# Designing a minibinder for a phasin domain-containing protein

The target is a phasin domain-containing protein from Pseudomonadota.

Target sequence: MATQGFEIPTEFRDFADKSVDQARNAFGSFLSGAVKTSEQLQSTGVNVQSTVHAAVLKGIDHAQTNANATFDFTQKLVRARDLREAFEIQSEYVKSQFAALQAQAKDYGALAQKAAH

Starting binder sequence: DLYEMYKLNGSIIISLLRAFKFLVDVVGDDDDDVDDLVSIASAMYKHGPSESSFSALEKKFDDDDDDDDPVSALKKFFFVLFILYIFRYKAINQ

Structure prediction before any mutation:
């Protein structure tokens, strides 16, 4: 007989929401630092820097998008009421991340073609 | 098919932890707790969670400095993922 109605305790849900919000802020701080470092390197005046800089900024934007989706996924998992709902949320996340990866690879392909030869 | 979905969940956690370790290494923070979290996740993936898995997680969380440090905030996030992983494993095996 399968157990039904398994739920995450309310105290853990509140802790999880706070922890995800803190992680979102922490990741944003890392990305802000990465942007500042990229801008400082750009000021060194090397021509390779302009093409590399564009790729780095695009990668930072993709990292922001992927991280936010992951944090949202975790908060949805915390609220899932049973195993079926949890696995549906996981399947949607995997599907969306695969689609995002394909779109992100296409963006880099387009950037590489513009920069090629 | 529940077991395959559970294993996919574990793979997601391991991939996220490896990305987190890369980030910590890039910022130059020498925090070996992240390496321990990767080891715990790998063990749970291979053998399933155990009493020792839960004890190892409690030790890492209880020993951490709980201020506004960005690395500590990300470690808390992974504690949430580990707890959710353990709860789903127990539900599958009941």
């Amino acid at each position: 007989m399968a157990t039904q109605g398994f739920e995450i305790p309310t105290e853990f849900r509140d802790f999880a929401d706070k922890s995800v919000d803190q992680a979102r802020n922490a990741f944003g701080s890392f990305l802000s630092g990465a942007v500042k470092t990229s801008e400082q390197l750009q000021s060194t005046g090397v021509n390779v820097q302009s093409t590399v800089h564009a790729a780095v900024l695009k990668g930072i934007d993709h990292a922001q998008t992927n991280a936010n989706a992951t944090f949202d996924f975790t908060q949805k998992l915390v609220r899932a009421r049973d195993l079926r709902e949890a696995f549906e949320i996981q399947s949607e996340y995997v599907k969306s991340q695969f689609a995002a990866l394909q779109a992100q690879a296409k963006d880099y392909g387009a950037l590489a073609q513009k920069a090629a030869h | 098919d529940l077991y395959e979905m559970y294993k996919l969940n574990g793979s997601i956690i391991i991939s996220l932890l490896r990305a987190f370790k890369f980030l910590v290494d890039v910022v130059g923070d020498d925090d070996d707790d992240v390496d321990d979290l990767v080891s715990i996740a790998s063990a749970m993936y291979k053998h399933g969670p155990s009493e020792s898995s839960f004890s190892a997680l409690e030790k890492k969380f209880d020993d951490d400095d709980d201020d506004d440090d960005p690395v500590s905030a990300l470690k808390k996030f992974f504690f949430v993922l580990f707890i959710l992983y353990i709860f789903r494993y127990k539900a599958i095996n009941q």

All structures and binding outcomes here come from computation, and none has been measured.

## L8N/F77K/A91N

In the starting binder, L8 rests against target V94, A91 against target L83, and F77 among target V20, A23, F71 and T74. With L8N/F77K/A91N, the binder is predicted to grip the target far worse.

No reliable bound arrangement emerges. A charge in the largely nonpolar site of binder F77 is a plausible cause, but the replacements are not tested separately.

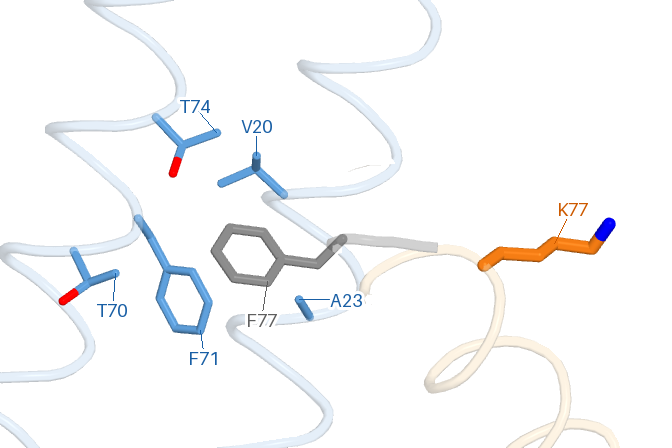
F77K overlaid on the earlier pose, with the old side chain gray, the new one orange and target V20, A23, F71 and T74 blue. These views use one predicted model apiece and draw its polar contacts as dashes; the description keeps to bonds found in a majority of the models.

## V80L/L81Y

Binder V80 sits against target F12, F15 and A16, and binder L81 meets target T74. For V80L/L81Y, the model expects binding to fall sharply.

The mutant cannot be placed with confidence. Both side chains grow, which may crowd the face of the binder's fourth helix.

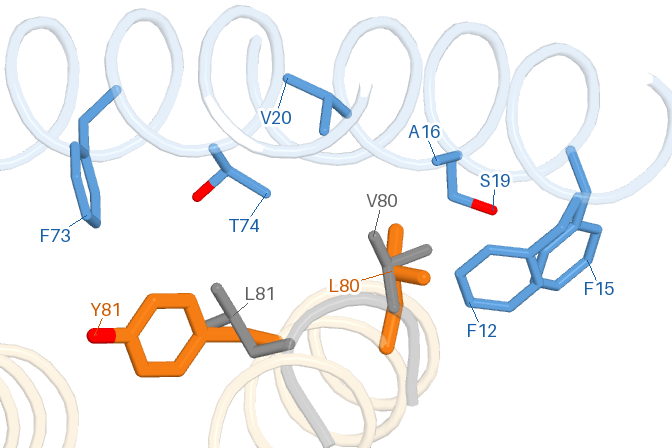
V80L/L81Y near target F12, F15, A16 and T74.

## L23M/F77M

Binder L23 touches target F27 and F30, while binder F77 spans target V20, A23, F71 and T74. Were the binder to take on L23M/F77M, the predicted result would be a loss of binding.

M23 keeps only target F27, M77 reaches only target T70 and F71, and binder A73 and L74 change partners. Flexible methionine probably fills these sites less well, though either replacement could be responsible.

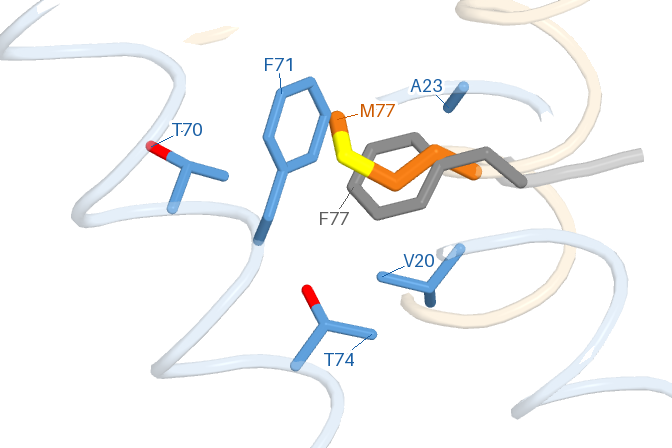
F77M among target V20, A23, T70, F71 and T74.

## V80L

This mutant changes only the binder valine that lies against target F12, F15 and A16. V80L, compared with the running best, produces much looser predicted binding.

Again no dependable pose is found. Leucine is also hydrophobic, so its extra length or different branching is the likely problem. V80L could account for the V80L/L81Y result by itself.

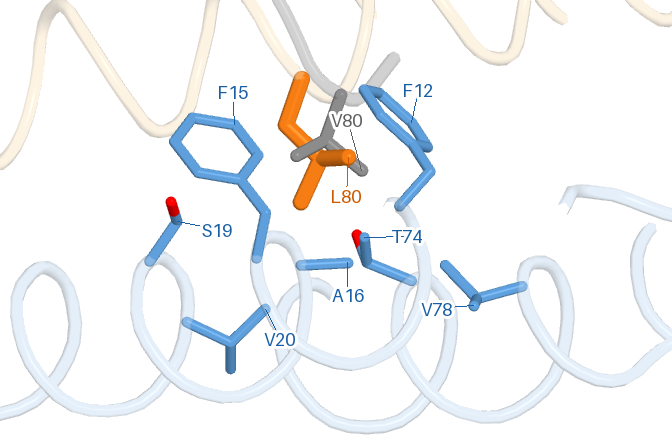
V80L beside target F12, F15 and A16.

## V80H

Histidine now replaces the same valine, next to target F12, F15 and A16. With V80H, the modelled binder holds the target far worse.

Its placement is uncertain. Histidine adds polarity, but it shares greater size with leucine, which suggests a site with little spare room.

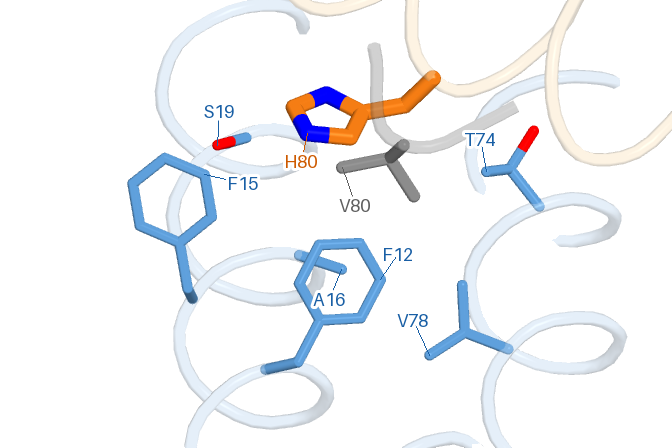
V80H beside target F12, F15 and A16.

## I12V

Binder I12, in the first helix, contacts target Q90 and Y93. For I12V, binding is expected to fall.

V12 retains target Y93 but loses Q90. The carbon removed from isoleucine probably helps fill the space between the helices.

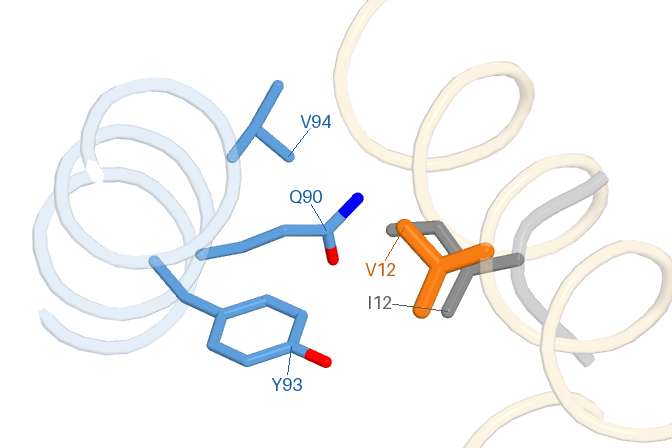
I12V near target Q90, Y93 and V94.

## A91L

Binder A91, near the end of the fourth helix, touches target L83. Were the binder to adopt A91L, the computed result would be essentially no change in binding.

L91 adds target F6, while binder F87 loses target P9. The gain and loss may cancel, and the starting design remains the running best.

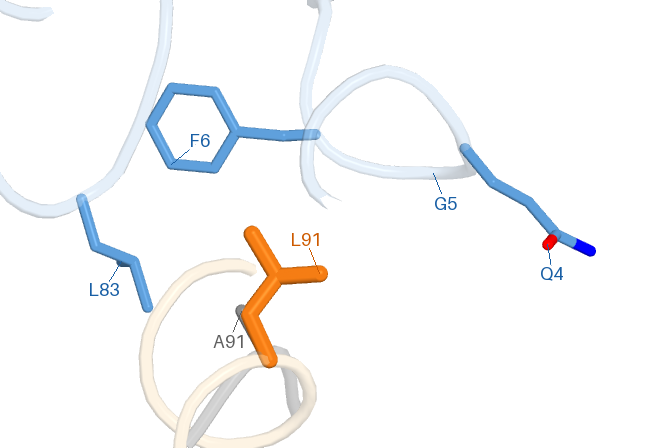
A91L near target F6 and L83.

## L8E/N9F

Binder L8 contacts target V94, and binder N9 lies against target Q90 and hydrogen-bonds to it. L8E/N9F, set against the running best, produces tighter predicted binding.

E8 keeps target V94 and takes over hydrogen bonding to Q90, which binder R88 now also bonds. F9 reaches target F73 and L77. The pair seems to divide the work, with glutamate satisfying the glutamine's amide and phenylalanine covering nonpolar surface. Neither can be credited alone, and both are carried forward.

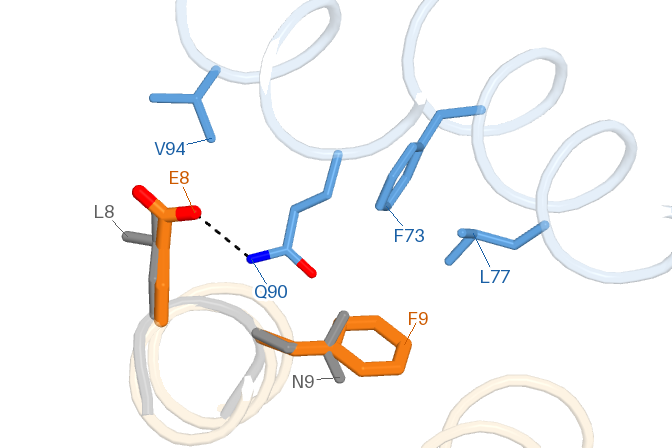
L8E/N9F with target F73, L77, Q90 and V94.

## D63Q

Binder D63 lies in a loop, with no lasting target contact. With D63Q, the binder is predicted to grip the target about the same.

Q63 also stays clear of the target, so removing this charge probably matters little. The replacement is not kept.

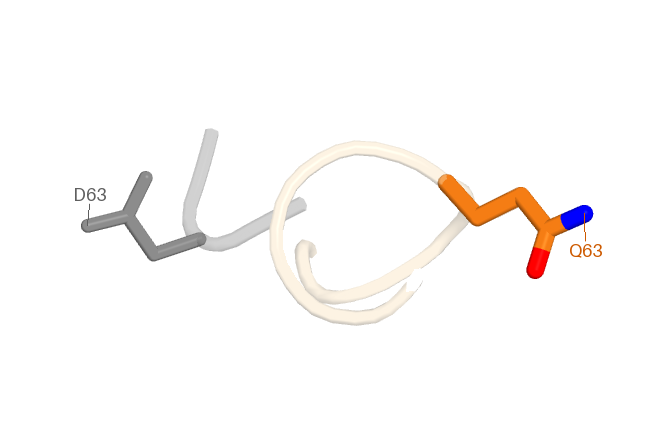
D63Q, with the old binder overlaid on the new pose and no target residue close enough to draw.

## A91T

In the running best, binder A91 touches target F6 as well as L83. For A91T, the model expects binding to hold.

T91 keeps only target L83. Together with A91L, this suggests a tolerant position at the edge of the interface. Alanine stays.

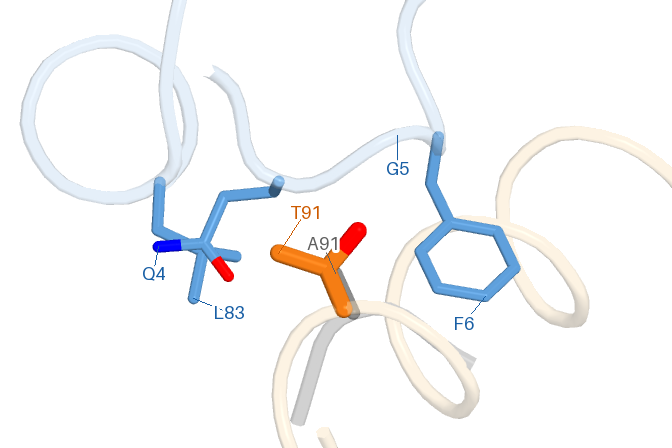
A91T near target F6 and L83.

## V71P/Q94L

Binder V71 only grazes target F30, and the binder's terminal Q94 brushes target M1. Were the binder to take on V71P/Q94L, a loss of binding would be expected.

Neither new residue makes steady contact. Binder M5 loses its packing against target Q90, while binder F77 gains target T70 and binder R88 gains target F6. These shifts do not clearly explain the result, though a second proline after binder P70 may distort the start of the fourth helix.

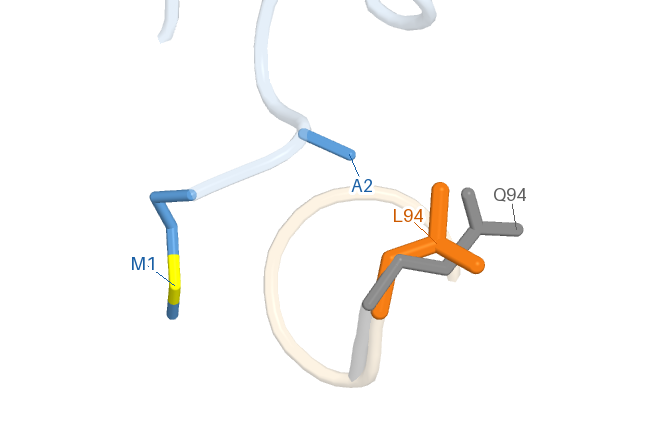
Q94L near target M1 and A2.

## L2D

Binder L2 now makes only glancing contact with target L83. L2D, compared with the running best, produces tighter binding in the model.

D2 settles against target F87, an unusual partner for a carboxylate and a weak explanation for the gain. Aspartate often stabilizes the amino end of a helix, which may matter more. D2 is carried forward.

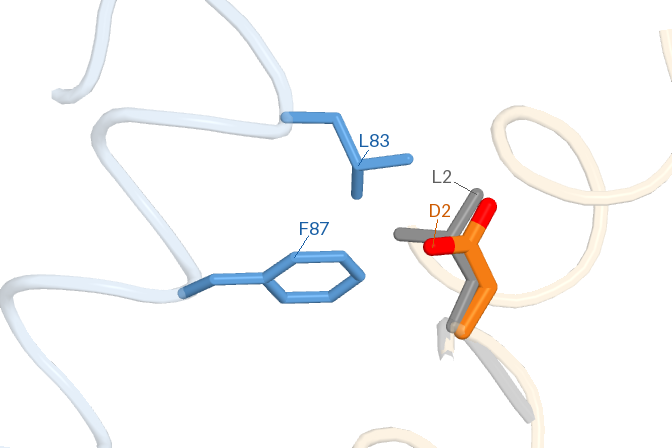
L2D near target L83 and F87.

## E8P/L74W

Binder E8 hydrogen-bonds to target Q90 and touches V94, while binder L74 meets target A23 and F30. With E8P/L74W, the predicted grip on the target is far worse.

P8 scarcely reaches target Q90, W74 contacts target F27 instead of its former partners, and binder D2 and R88 both leave target F87. Proline removes the hydrogen bond and likely disrupts the first helix, and tryptophan's bulk may contribute.

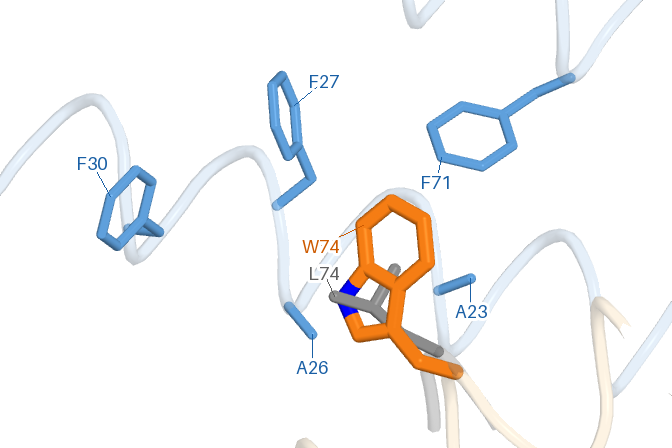
L74W among target A23, F27, F30 and F71.

## K76M/L81Y/L84W

Binder K76 skims target S19 and Q22, L81 touches target T74, and L84 lies against target L77 and V78. For K76M/L81Y/L84W, the model expects binding to drop steeply.

No convincing complex is predicted. Large rings in place of the leucines probably overfill the interface, although no replacement here is isolated.

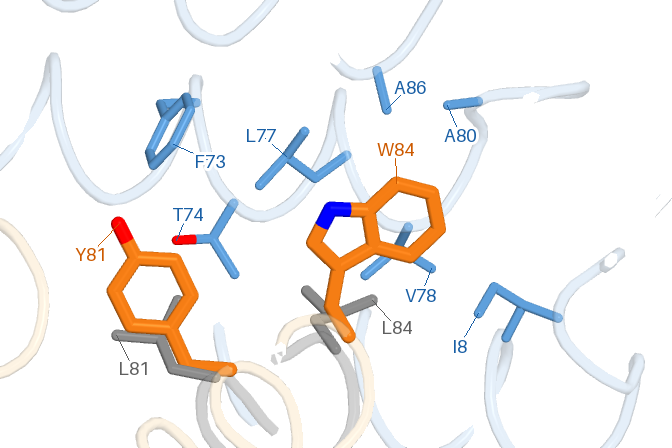
L81Y/L84W overlaid on the earlier pose, near target T74, L77 and V78.

## L23F/A56K/K76R

Binder L23 contacts target F27 and F30, A56 in the third helix has no steady target partner, and K76 lightly touches target S19 and Q22. Were the binder to acquire L23F/A56K/K76R, the predicted result would be an improvement in binding.

F23 keeps both target phenylalanines, R76 hydrogen-bonds to target Q22, and K56 stays away from the target. Nearby, binder A73 moves from target Q22 to A23, while binder L74 and F77 trade target A23 for F71 and T70, respectively. Aromatic packing and arginine's longer reach are both plausible contributors, and all three replacements are carried forward.

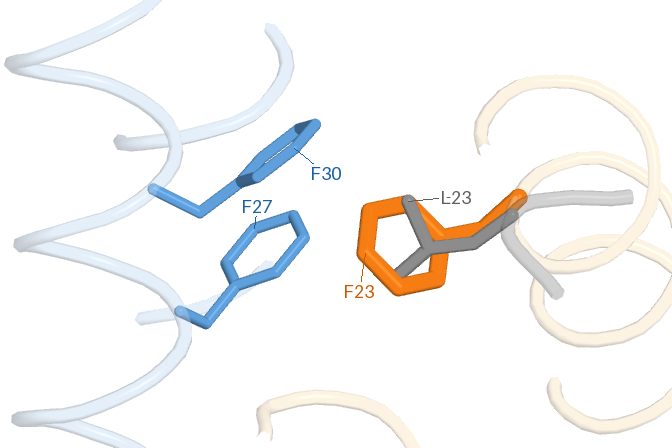
L23F beside target F27 and F30.

## D2M/I83A/R88L

Binder D2 and R88 both touch target F87, R88 also hydrogen-bonds to target Q90, and binder I83 meets target F12. D2M/I83A/R88L, relative to the running best, produces looser predicted binding.

M2 turns to target L83, L88 turns to target F6, and the smaller A83 still reaches target F12. Several other contacts rearrange. Losing the arginine's hydrogen bond or the helix-starting aspartate could each contribute, as could thinner packing at binder position 83.

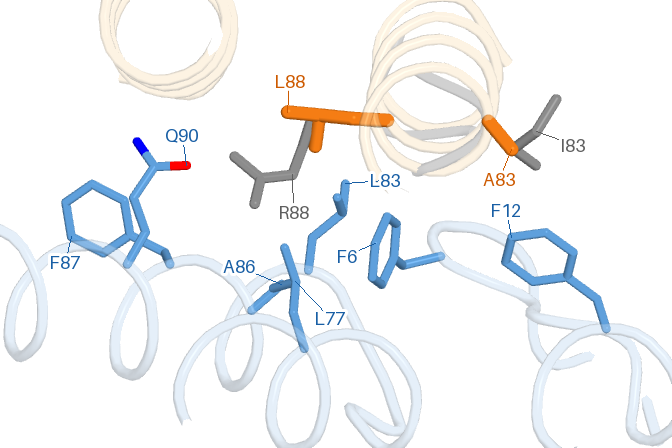
I83A/R88L with target F6, F12, F87 and Q90.

## E8M/F23Y

Binder E8 engages target Q90 and V94, and binder F23 lies against target F27 and F30. With E8M/F23Y, the binder is modelled to grip the target far worse.

M8 retains target V94 but loses the hydrogen bond, and Y23 retains only target F30. The missing polar partner and an added hydroxyl in a nonpolar site are both likely costs, and this mutant cannot separate them.

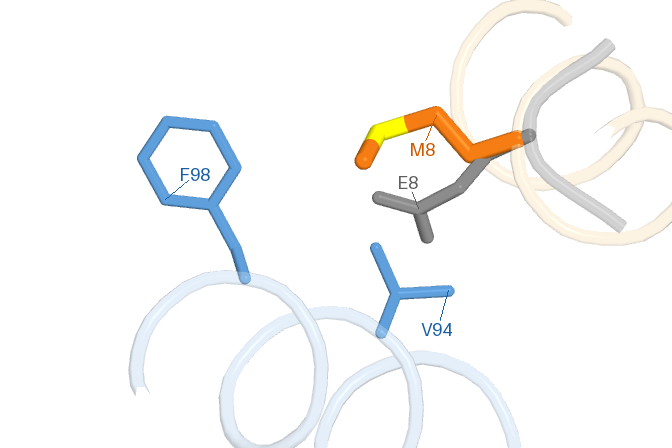
E8M near target V94 and F98, with the old binder overlaid on the new pose.

## The resulting binder

The best design overall carries L2D/L8E/N9F/L23F/A56K/K76R. It is predicted to bind far better than the starting design, with a confidently modelled interface.

Final binder sequence: DDYEMYKEFGSIIISLLRAFKFFVDVVGDDDDDVDDLVSIASAMYKHGPSESSFSKLEKKFDDDDDDDDPVSALKRFFFVLFILYIFRYKAINQ

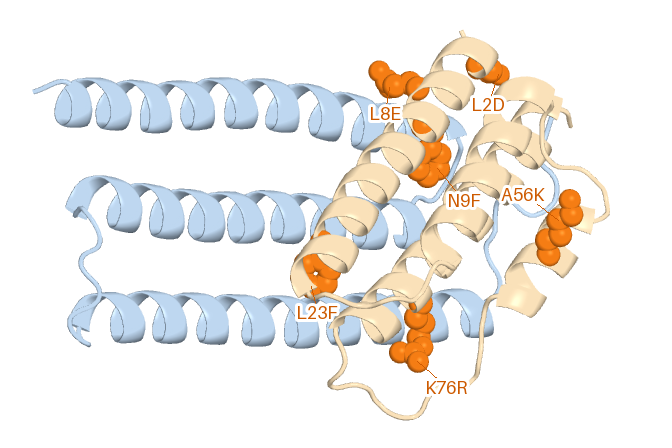
The final complex, with the target pale blue, the binder pale orange and side chains that differ from the start as orange spheres.

## What the target asks of a binder

The predictions favor a closely fitted hydrophobic surface on the binder's first and fourth helices. On the fourth, they favor aromatic F77 against target V20, T70, F71 and T74, compact V80 against target F12, F15 and A16, and leucines at 81 and 84 facing target T74, L77 and V78. On the first, they favor F9 against target F73 and L77, I12 beside target Y93, and F23 against target F27 and F30.

Polar side chains appear useful where they meet the target's glutamines: binder E8 and R88 at Q90, and binder R76 at Q22. Aspartate is preferred to leucine at binder position 2, while positions 63 and 91 tolerate the single replacements tried.

The clearest things to avoid are enlarging binder V80 and shortening I12, since each weakens predicted binding by itself. Combined mutants give less certain warnings against lysine or methionine at binder position 77, bulky rings at 74, 81 and 84, methionine or tyrosine at 23, new prolines in the contacting helices, and giving up hydrogen bonds to target Q90.